Variants of a helical minibinder against an NlpC/P60 domain protein

The starting design is a 68-residue minibinder that lays two helices and a trailing loop against its target, an NlpC/P60 domain-containing protein from Streptosporangiaceae. All structures and binding outcomes here are computed predictions, not measurements.

Target sequence: MSALPAAAASAAVTVPPSAAPAIVPPEPPATATTLYDGAAPAPAAADDSANRKLTRSALRQEKAEHAVEVAKKQLGDPYVWGATGPRAFDCSGLVQFAWRKAGVKLPRTTWSMLSAAKKRVSLAHLKPGDLIFTSGGGHVGMYVGHKKVISAPHSGAVVNIDKLNGYWRSSFLAAVRPGV

Starting binder sequence: DDDEEELERMIEEIIRRFQRLRKEYFRKNPGSKDPYEAMLYADKKMKKDWKRYGKFLRRVFGWDDDDQ

This is the structural model for those sequences.
Amino acid sequence: MSALPAAAASAAVTVPPSAAPAIVPPEPPATATTLYDGAAPAPAAADDSANRKLTRSALRQEKAEHAVEVAKKQLGDPYVWGATGPRAFDCSGLVQFAWRKAGVKLPRTTWSMLSAAKKRVSLAHLKPGDLIFTSGGGHVGMYVGHKKVISAPHSGAVVNIDKLNGYWRSSFLAAVRPGV
Amino acid sequence: DDDEEELERMIEEIIRRFQRLRKEYFRKNPGSKDPYEAMLYADKKMKKDWKRYGKFLRRVFGWDDDDQ
């Protein structure tokens, strides 16, 4: 047995079943209080909608870059079944930890993450921070750019970066984009 | 649009087959609790599924082997 003895006691996993978490919506329908009593209301409602879309896109990109940086800081940390950080992870625990540090809460298990995702991403349009699911949804990694994926692969291994080929291509199931 | 529906159906079918094969692994190996070995077992049993799915993805999304 190669490197497993140090992690053998960590098999006691309280991985919750994929209970659908009722995440409190971050944005209730709020009546915006205008800061000024305008003789001229804001006439560019279409520009306001476009600006909000651009702002959400930029925020999402910043969160994704942060999640990628957090994940890269975990390079070399051991894989431990059921672990969610800060010094050991399973596959979903790593990506959950990284995105939580970027302000995005993901479900605990790979299948819950995939099931809760509303938007899939094609492999041709991956962006850093996107999650890549393989092996029937039983494994997950994070795209870090340049055709590379970071993951906590399995017992006896450490968090590492692979090229997006071989296993990641042959067992690819889906990719999704967090940070909505 | 039809391709998006087929994609979702193939993903669901793959998940269901993978989960069934994982359960089969543990049934045949009742002393094992290793999720990685169950994953490897299921992946090997699904080689044809991965090839068919990969061909679909290349056709629909244009993914080719230009990674060198």
């Amino acid at each position: 047995m190669s490197a497993l003895p140090a992690a053998a006691a960590s098999a006691a996993v309280t991985v919750p079943p994929s209970a659908a978490p009722a995440i409190v919506p971050p944005e209730p329908p709020a009546t915006a209080t205008t800061l000024y009593d305008g003789a001229a209301p804001a006439p560019a409602a279409a520009d306001d909608s476009a600006n909000r879309k651009l702002t959400r896109s930029a925020l999402r990109q910043e969160k994704a870059e942060h999640a990628v940086e957090v994940a890269k800081k975990q390079l070399g940390d051991p894989y431990v079944w059921g672990a969610t950080g800060p010094r050991a992870f399973d596959c979903s625990g790593l990506v959950q930890f990284a995105w939580r540090k970027a302000g995005v809460k993901l479900p605990r298990t790979t299948w819950s993450m995939l099931s809760a995702a509303k938007k899939r991403v094609s492999l041709a349009h991956l962006k850093p921070g996107d999650l890549i699911f393989t092996s029937g949804g039983g494994h997950v990694g994070m795209y870090v750019g340049h055709k590379k994926v970071i993951s906590a692969p399995h017992s006896g291994a450490v968090v590492n970066i692979d090229k997006l080929n071989g296993y990641w291509r042959s067992s690819f199931l889906a990719a999704v984009r967090p940070g909505v | 649009d039809d391709d998006e529906e087929e994609l979702e159906r193939m993903i669901e079918e793959i998940i269901r087959r993978f989960q069934r094969l994982r359960k089969e692994y543990f049934r045949k190996n009742p002393g094992s609790k290793d999720p990685y070995e169950a994953m490897l077992y299921a992946d090997k049993k699904m080689k044809k599924d991965w090839k068919r799915y990969g061909k679909f993805l290349r056709r629909v999304f244009g993914w080719d082997d230009d990674d060198q």

On the binder's first helix, Glu8 pairs with target Arg120, while Ile11, Ile14 and Ile15 gather around target Leu173, and Phe18, Gln19 and Arg22 meet target Trp111. The second helix runs from target Trp81 and His154, past Ser135, to Phe172 and Leu173. The trailing loop reaches target Leu123 and Arg169. Each round edits the reference, meaning the best binder so far, and is judged against it.

1. The first round puts alanine in place of Tyr53, a second-helix residue that rests on target Leu173 and hydrogen-bonds to its backbone. The modelled interaction gets much weaker, and the variant has no reliable placement on the target. Alanine has neither the ring nor the hydroxyl, so it probably gives up both contacts.

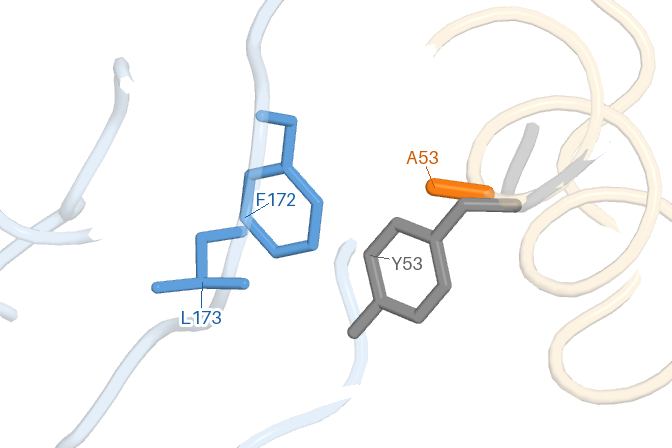
Alanine in place of Tyr53, overlaid on the reference pose near target Phe172 and Leu173, with the old side chain gray, the new one orange and target residues blue. These views use one predicted model apiece and draw its polar contacts as dashes; only those that persist from model to model count as bonds in the text.

2. Tryptophan goes in place of Phe18 and proline in place of Asp43. The phenylalanine lies against target Trp111, Ser135, Gly136 and Gly138, and the aspartate hydrogen-bonds to that same serine. The pair is predicted to be very harmful, leaving no dependable pose. Proline may disrupt the second helix and the larger ring may crowd its site, but the effects cannot be separated.

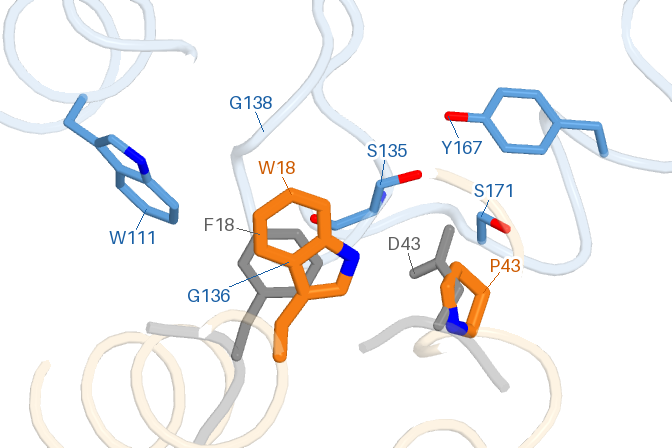
Tryptophan in place of Phe18 and proline in place of Asp43, with target Trp111, Ser135, Gly136 and Gly138.

3. This round has serine in place of both Asp2 and Tyr36, and aspartate in place of Trp63. Asp2 has no lasting contact, Tyr36 touches target His154, and Trp63 lies on target Leu123 and Arg169. The modelled interaction weakens, and the binder's position becomes uncertain. Exchanging a large nonpolar ring for a charge beside a leucine is one plausible cause.

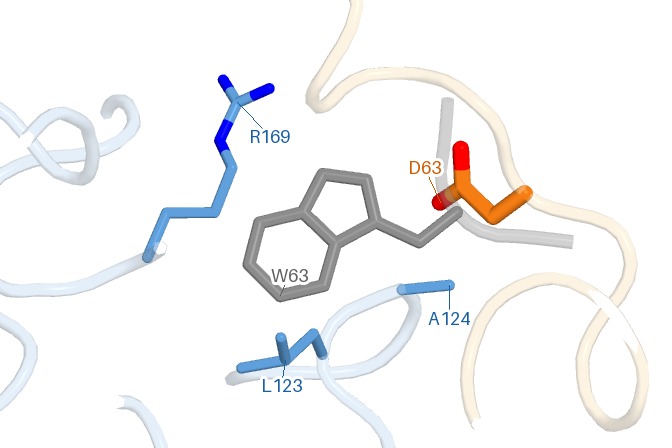
Aspartate in place of Trp63, overlaid on the reference pose near target Leu123, Ala124 and Arg169.

4. Phenylalanine in place of Asp43 changes only the residue that hydrogen-bonds to target Ser135. The result is a far weaker modelled interaction, with no trustworthy pose to inspect. The ring cannot replace that bond and may be too bulky for this polar spot.

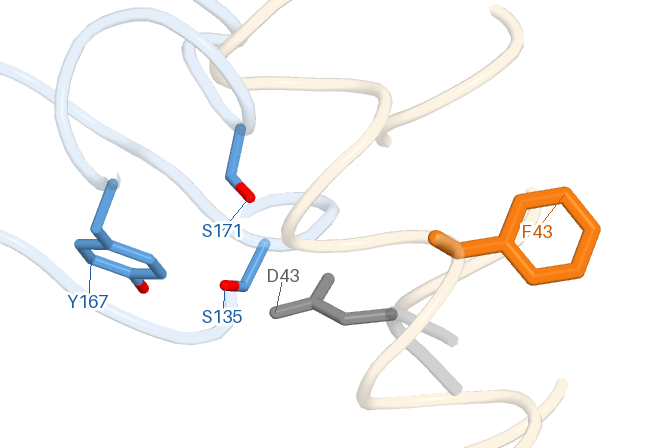
Phenylalanine in place of Asp43, overlaid on the reference pose beside target Ser135, Tyr167 and Ser171.

5. Next comes alanine in place of Glu8, which lies against target Arg120 and forms a salt bridge with it. This is predicted to do great harm, and the complex is no longer well defined. Since alanine suits a helix, the lost charge pair is a likelier cause than damage to the fold.

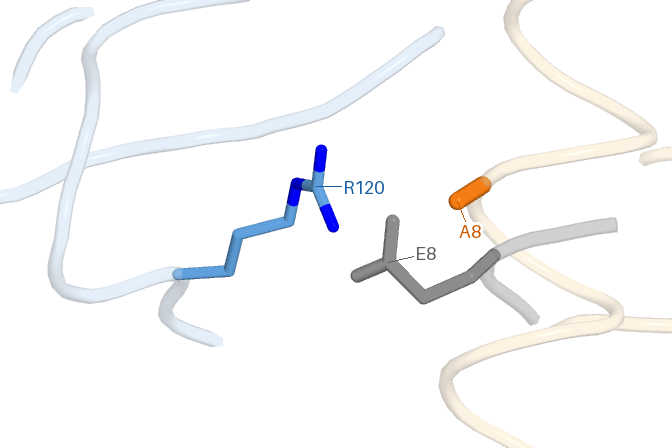
Alanine in place of Glu8, with target Arg120.

6. The edits are valine in place of Ile14, lysine in place of Arg22 and arginine in place of Met39. The old residues touch target Leu173, Trp111 and Ser135, respectively. Together the edits are predicted to be harmful, and no clear pose emerges. The two conservative changes may trim useful packing, or the new charge at position 39 may fit poorly.

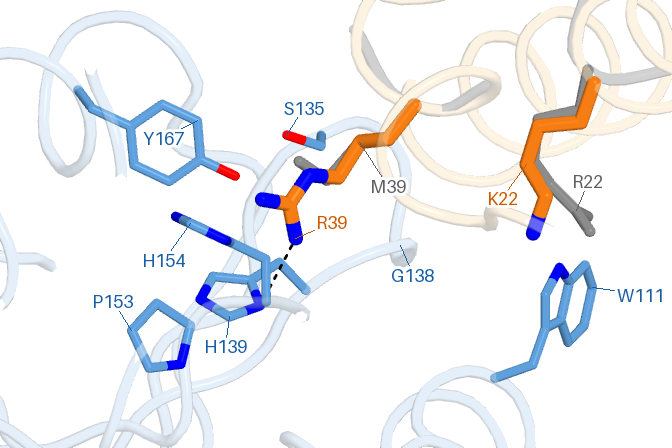
Arginine in place of Met39 and lysine in place of Arg22, with target residues including Trp111, Ser135 and His154.

7. Lysine goes in place of Tyr36, the neighbour of target His154, and tyrosine in place of Asp43, the partner of target Ser135. The modelled interaction gets much weaker, and the new contacts cannot be read reliably. The result agrees with round 4 in suggesting that position 43 tolerates an aromatic ring poorly, although the lysine may contribute.

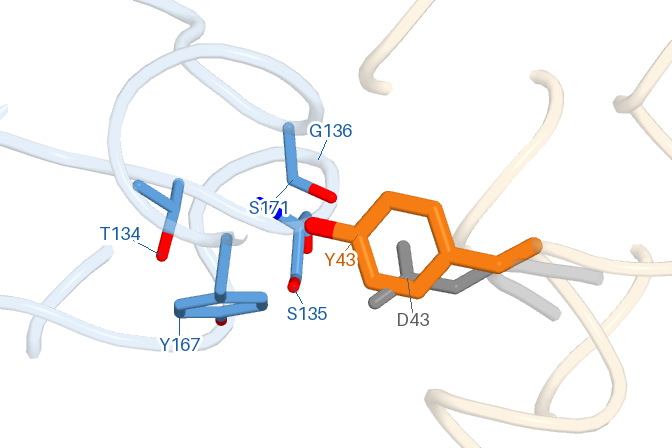
Tyrosine in place of Asp43, overlaid on the reference pose near target Ser135, Gly136, Tyr167 and Ser171.

8. Arginine in place of Gly54 adds a side chain at a second-helix position with no regular target contact. The modelled interaction gets much stronger. Arg54 hydrogen-bonds to the backbone of target Ser170, the binder shifts, and its Leu7 now meets target Arg120. Arginine's reach probably supplies a new anchor, and replacing glycine may also steady the helix. This variant becomes the reference.

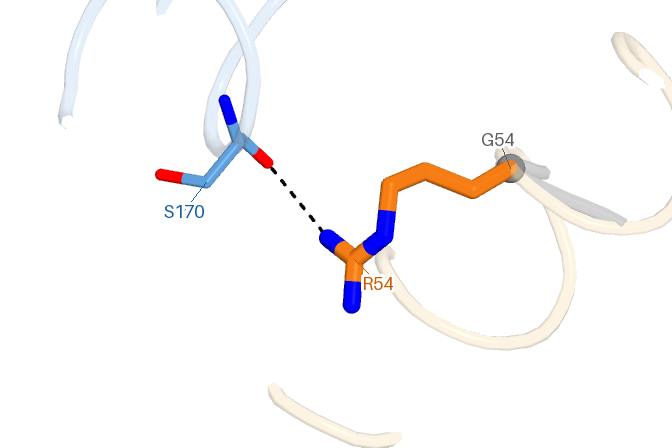
Arginine in place of Gly54 beside target Ser170, with the earlier binder overlaid on the new pose.

9. Here methionine stands in place of Pro35, which sits against target Trp81 near the start of the second helix. The edit is predicted to be very harmful. Methionine finds no stable contact, and in the shifted pose binder Met39 leaves target Ser135. Proline's compact ring likely fits against the tryptophan in a way that a flexible chain does not.

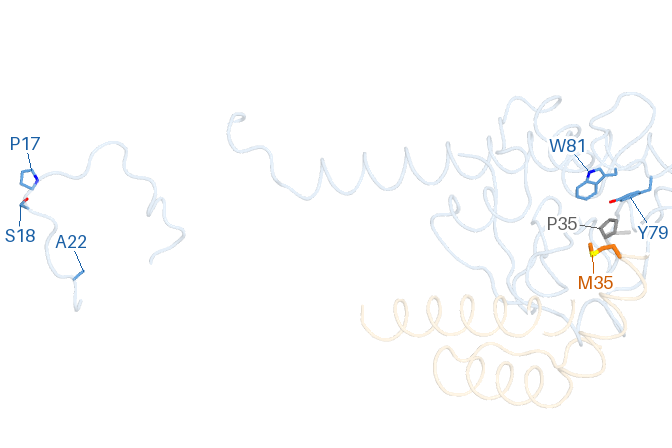
Methionine in place of Pro35, with target residues including Ser18, Tyr79 and Trp81.

10. This round puts tryptophan in place of Arg22 and methionine in place of Tyr36. In the reference, the arginine only grazes target Trp111, while the tyrosine touches target Ser10 and His154. The combination is predicted to be helpful, and both edits are carried forward. Trp22 packs against target Trp111, Met36 keeps the contact with target His154, and a shift brings binder Trp50 onto target Leu173. Aromatic packing between Trp22 and its partner is an attractive explanation, though neither edit is tested alone.

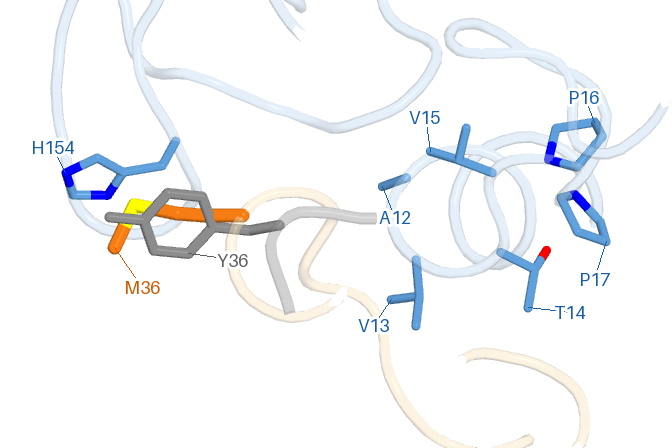
Methionine in place of Tyr36, with target His154 and the target stretch from Ala12 to Pro17.

11. Phenylalanine is tried in place of Met36, which leans on target His154. The modelled interaction is essentially unchanged, so the reference keeps methionine. The ring touches the same histidine, suggesting that either side chain offers enough surface here.

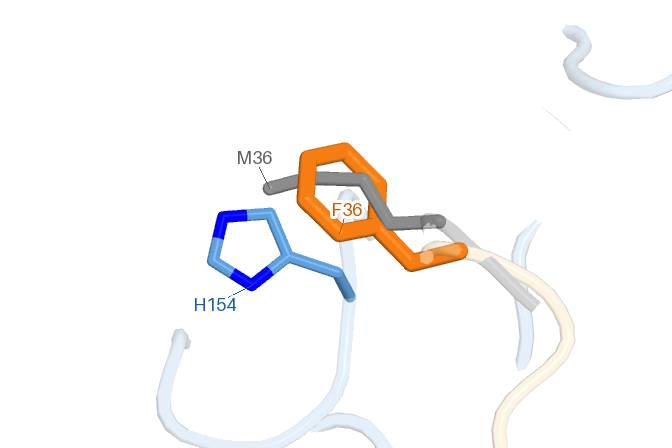
Phenylalanine in place of Met36, beside target His154.

12. Isoleucine in place of Met36 comes with leucine in place of Arg54. The methionine contacts target His154, and the arginine hydrogen-bonds to the backbone of target Arg169 and Ser170. The modelled interaction weakens sharply. Ile36 still reaches the histidine, but Leu54 only brushes the target. As the binder moves, Phe18, Trp22 and Pro35 lose their respective contacts with target Gly138, Trp111 and Trp81. The missing hydrogen bonds are the likeliest cause, though a share for isoleucine cannot be excluded.

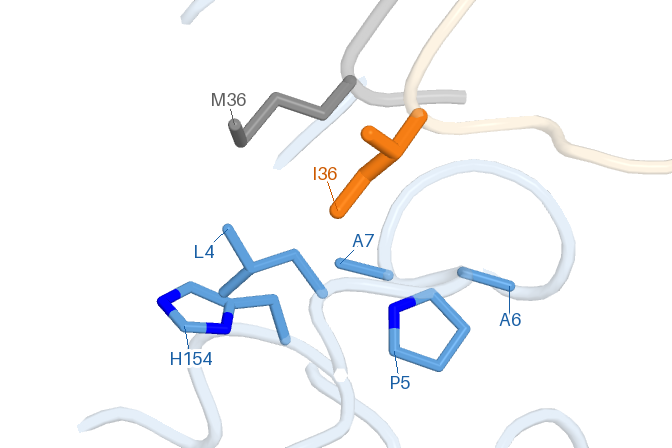
Isoleucine in place of Met36, with target His154 and the target stretch from Leu4 to Ala7.

13. Arginine goes in place of Gln19, which touches target Trp111, and tyrosine in place of Met36, next to target His154. The pair is predicted to be harmless but brings no gain, and the reference stands. Each new residue keeps its predecessor's partner, which probably explains the lack of change.

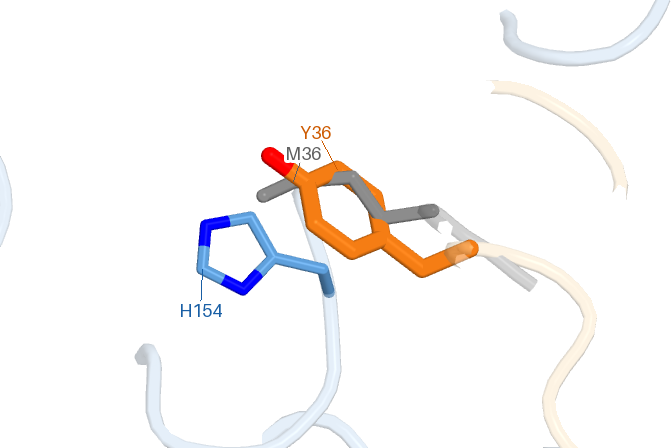
Tyrosine in place of Met36, beside target His154.

14. Arginine in place of Gln19 and tyrosine in place of Met36, facing target Trp111 and His154, are now joined by tyrosine in place of Trp50. That tryptophan covers target Ser135, Gly136 and Leu173. The modelled interaction gets stronger, and all three edits enter the reference. Tyr50 settles on target Ser171, and the other two keep their partners. With the pose adjusted, Arg19 also forms a salt bridge with target Glu27, and binder Tyr53 gains contact with target Phe172. Comparison with round 13 singles out Tyr50 as the difference in this background, perhaps because its smaller ring lets the binder reseat.

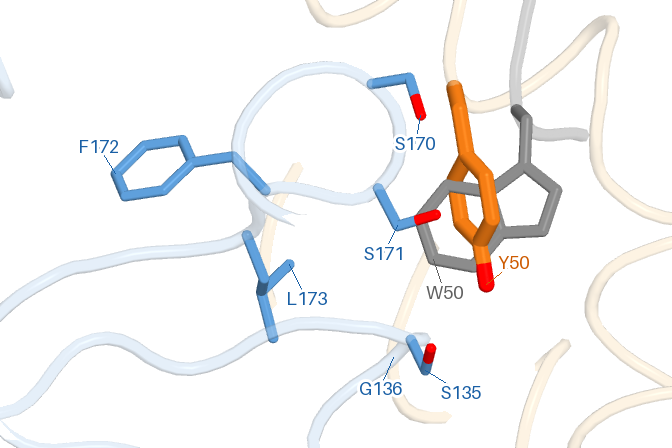
Tyrosine in place of Trp50, with target Ser135, Gly136 and Ser170 through Leu173.

15. The edits are methionine in place of Ile11 and leucine in place of Phe18. The isoleucine touches target Arg120 and Leu173, and the phenylalanine spans target Trp111, Ser135, Gly136 and Gly138. A much weaker modelled interaction follows. The binder slides, leaving Met11 on target Trp111 and Leu18 on target Ser135 alone, while Tyr53 parts from target Phe172 and Trp63 from target Leu123. Both edits preserve hydrophobic character, so shape seems to matter at one or both positions.

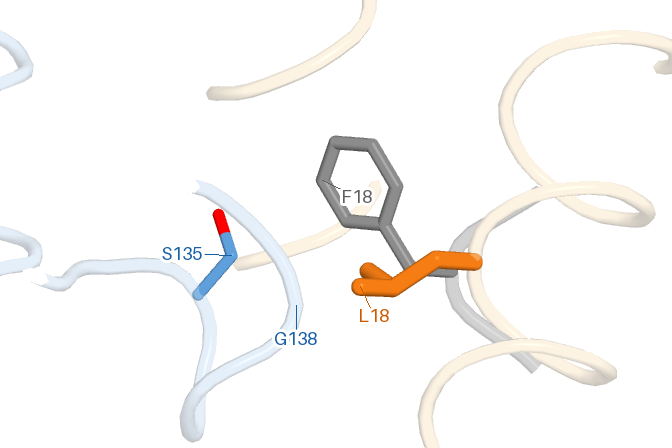
Leucine in place of Phe18 near target Ser135 and Gly138, with the earlier binder overlaid on the new pose.

16. Asparagine in place of Phe18 changes only the residue lying between target Trp111 and the target's Ser135 to Gly138 loop. It is predicted to be harmful. Asn18 hydrogen-bonds to the backbone of target Ser135 and touches target Gly136. In the shifted pose, Tyr50 trades target Ser171 for a backbone hydrogen bond at target Gly136, and Tyr53 loses target Phe172. The new polar bonds apparently do not repay the loss of a broad ring against the tryptophan and glycines.

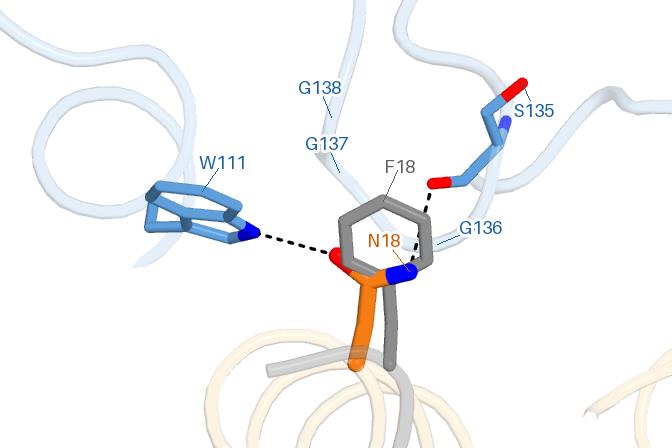
Asparagine in place of Phe18, with target Trp111 and Ser135 through Gly138.

17. This round puts phenylalanine in place of Ile11 and methionine in place of both Ile15 and Tyr53. All of the old residues touch target Leu173, the tyrosine also bonding to its backbone, and they reach target Arg120, Trp111 and Phe172, respectively. The modelled interaction gets far weaker. The binder adopts a different pose, with Phe11 on target Trp111 and Gly137, Met15 on target Gly138, and Met53 scarcely reaching target Gly136. Disruption of the cluster around target Leu173 is the likely reason, with no single edit to blame.

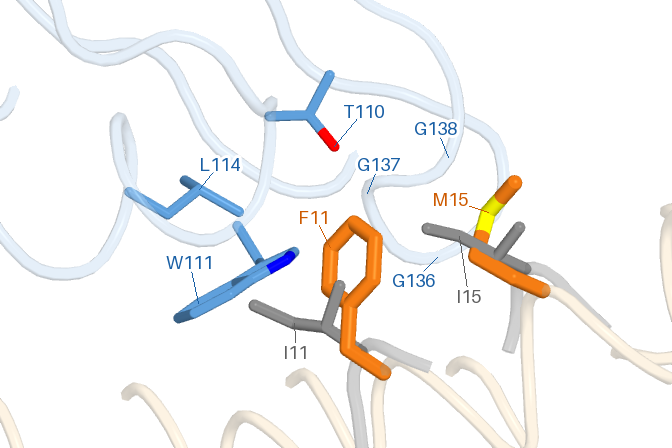
Phenylalanine in place of Ile11 and methionine in place of Ile15 near target Trp111, Gly137 and Gly138, with the earlier binder overlaid on the new pose.

The best design overall is the variant from round 14, with a confidently predicted interface and a much stronger modelled interaction than the start. It carries arginine in place of Gln19, tryptophan in place of Arg22, tyrosine in place of Trp50 and arginine in place of Gly54. Position 36 is back to its original tyrosine.

Final binder sequence: DDDEEELERMIEEIIRRFRRLWKEYFRKNPGSKDPYEAMLYADKKMKKDYKRYRKFLRRVFGWDDDDQ

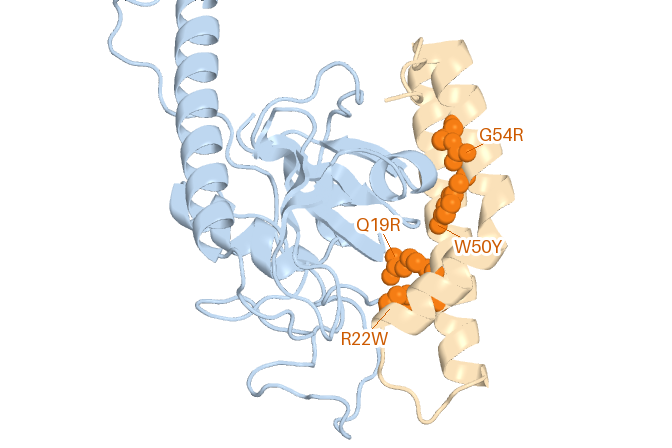
The whole final complex, with the target pale blue, the binder pale orange and the side chains that differ from the start as orange spheres.

The predictions favor a binder that surrounds target Leu173 with nonpolar side chains, here Ile11, Ile14, Ile15 and the ring of Tyr53, which also hydrogen-bonds to the target backbone. They favor phenylalanine at 18 against target Trp111 and the glycine-rich loop, and proline at 35 against target Trp81. The preferred polar anchors are glutamate at 8 for target Arg120, aspartate at 43 for target Ser135, and arginine at 54 for the backbone of target Ser170. Tyrosine does better than tryptophan at 50, at least alongside Arg19 and Tyr36. Position 36 accepts methionine, phenylalanine or tyrosine. The case for Trp22 is less firm, since it arrives with another edit and is not among the final steady contacts.

The edits predicted to be worth avoiding are those that cut back Glu8 or Tyr53, put an aromatic ring at 43, make position 18 small and polar, or exchange Pro35 for a flexible chain. Reshaping the isoleucine cluster, putting leucine at 54 and placing an acid at 63 also look unfavorable, although that evidence comes only from combined edits.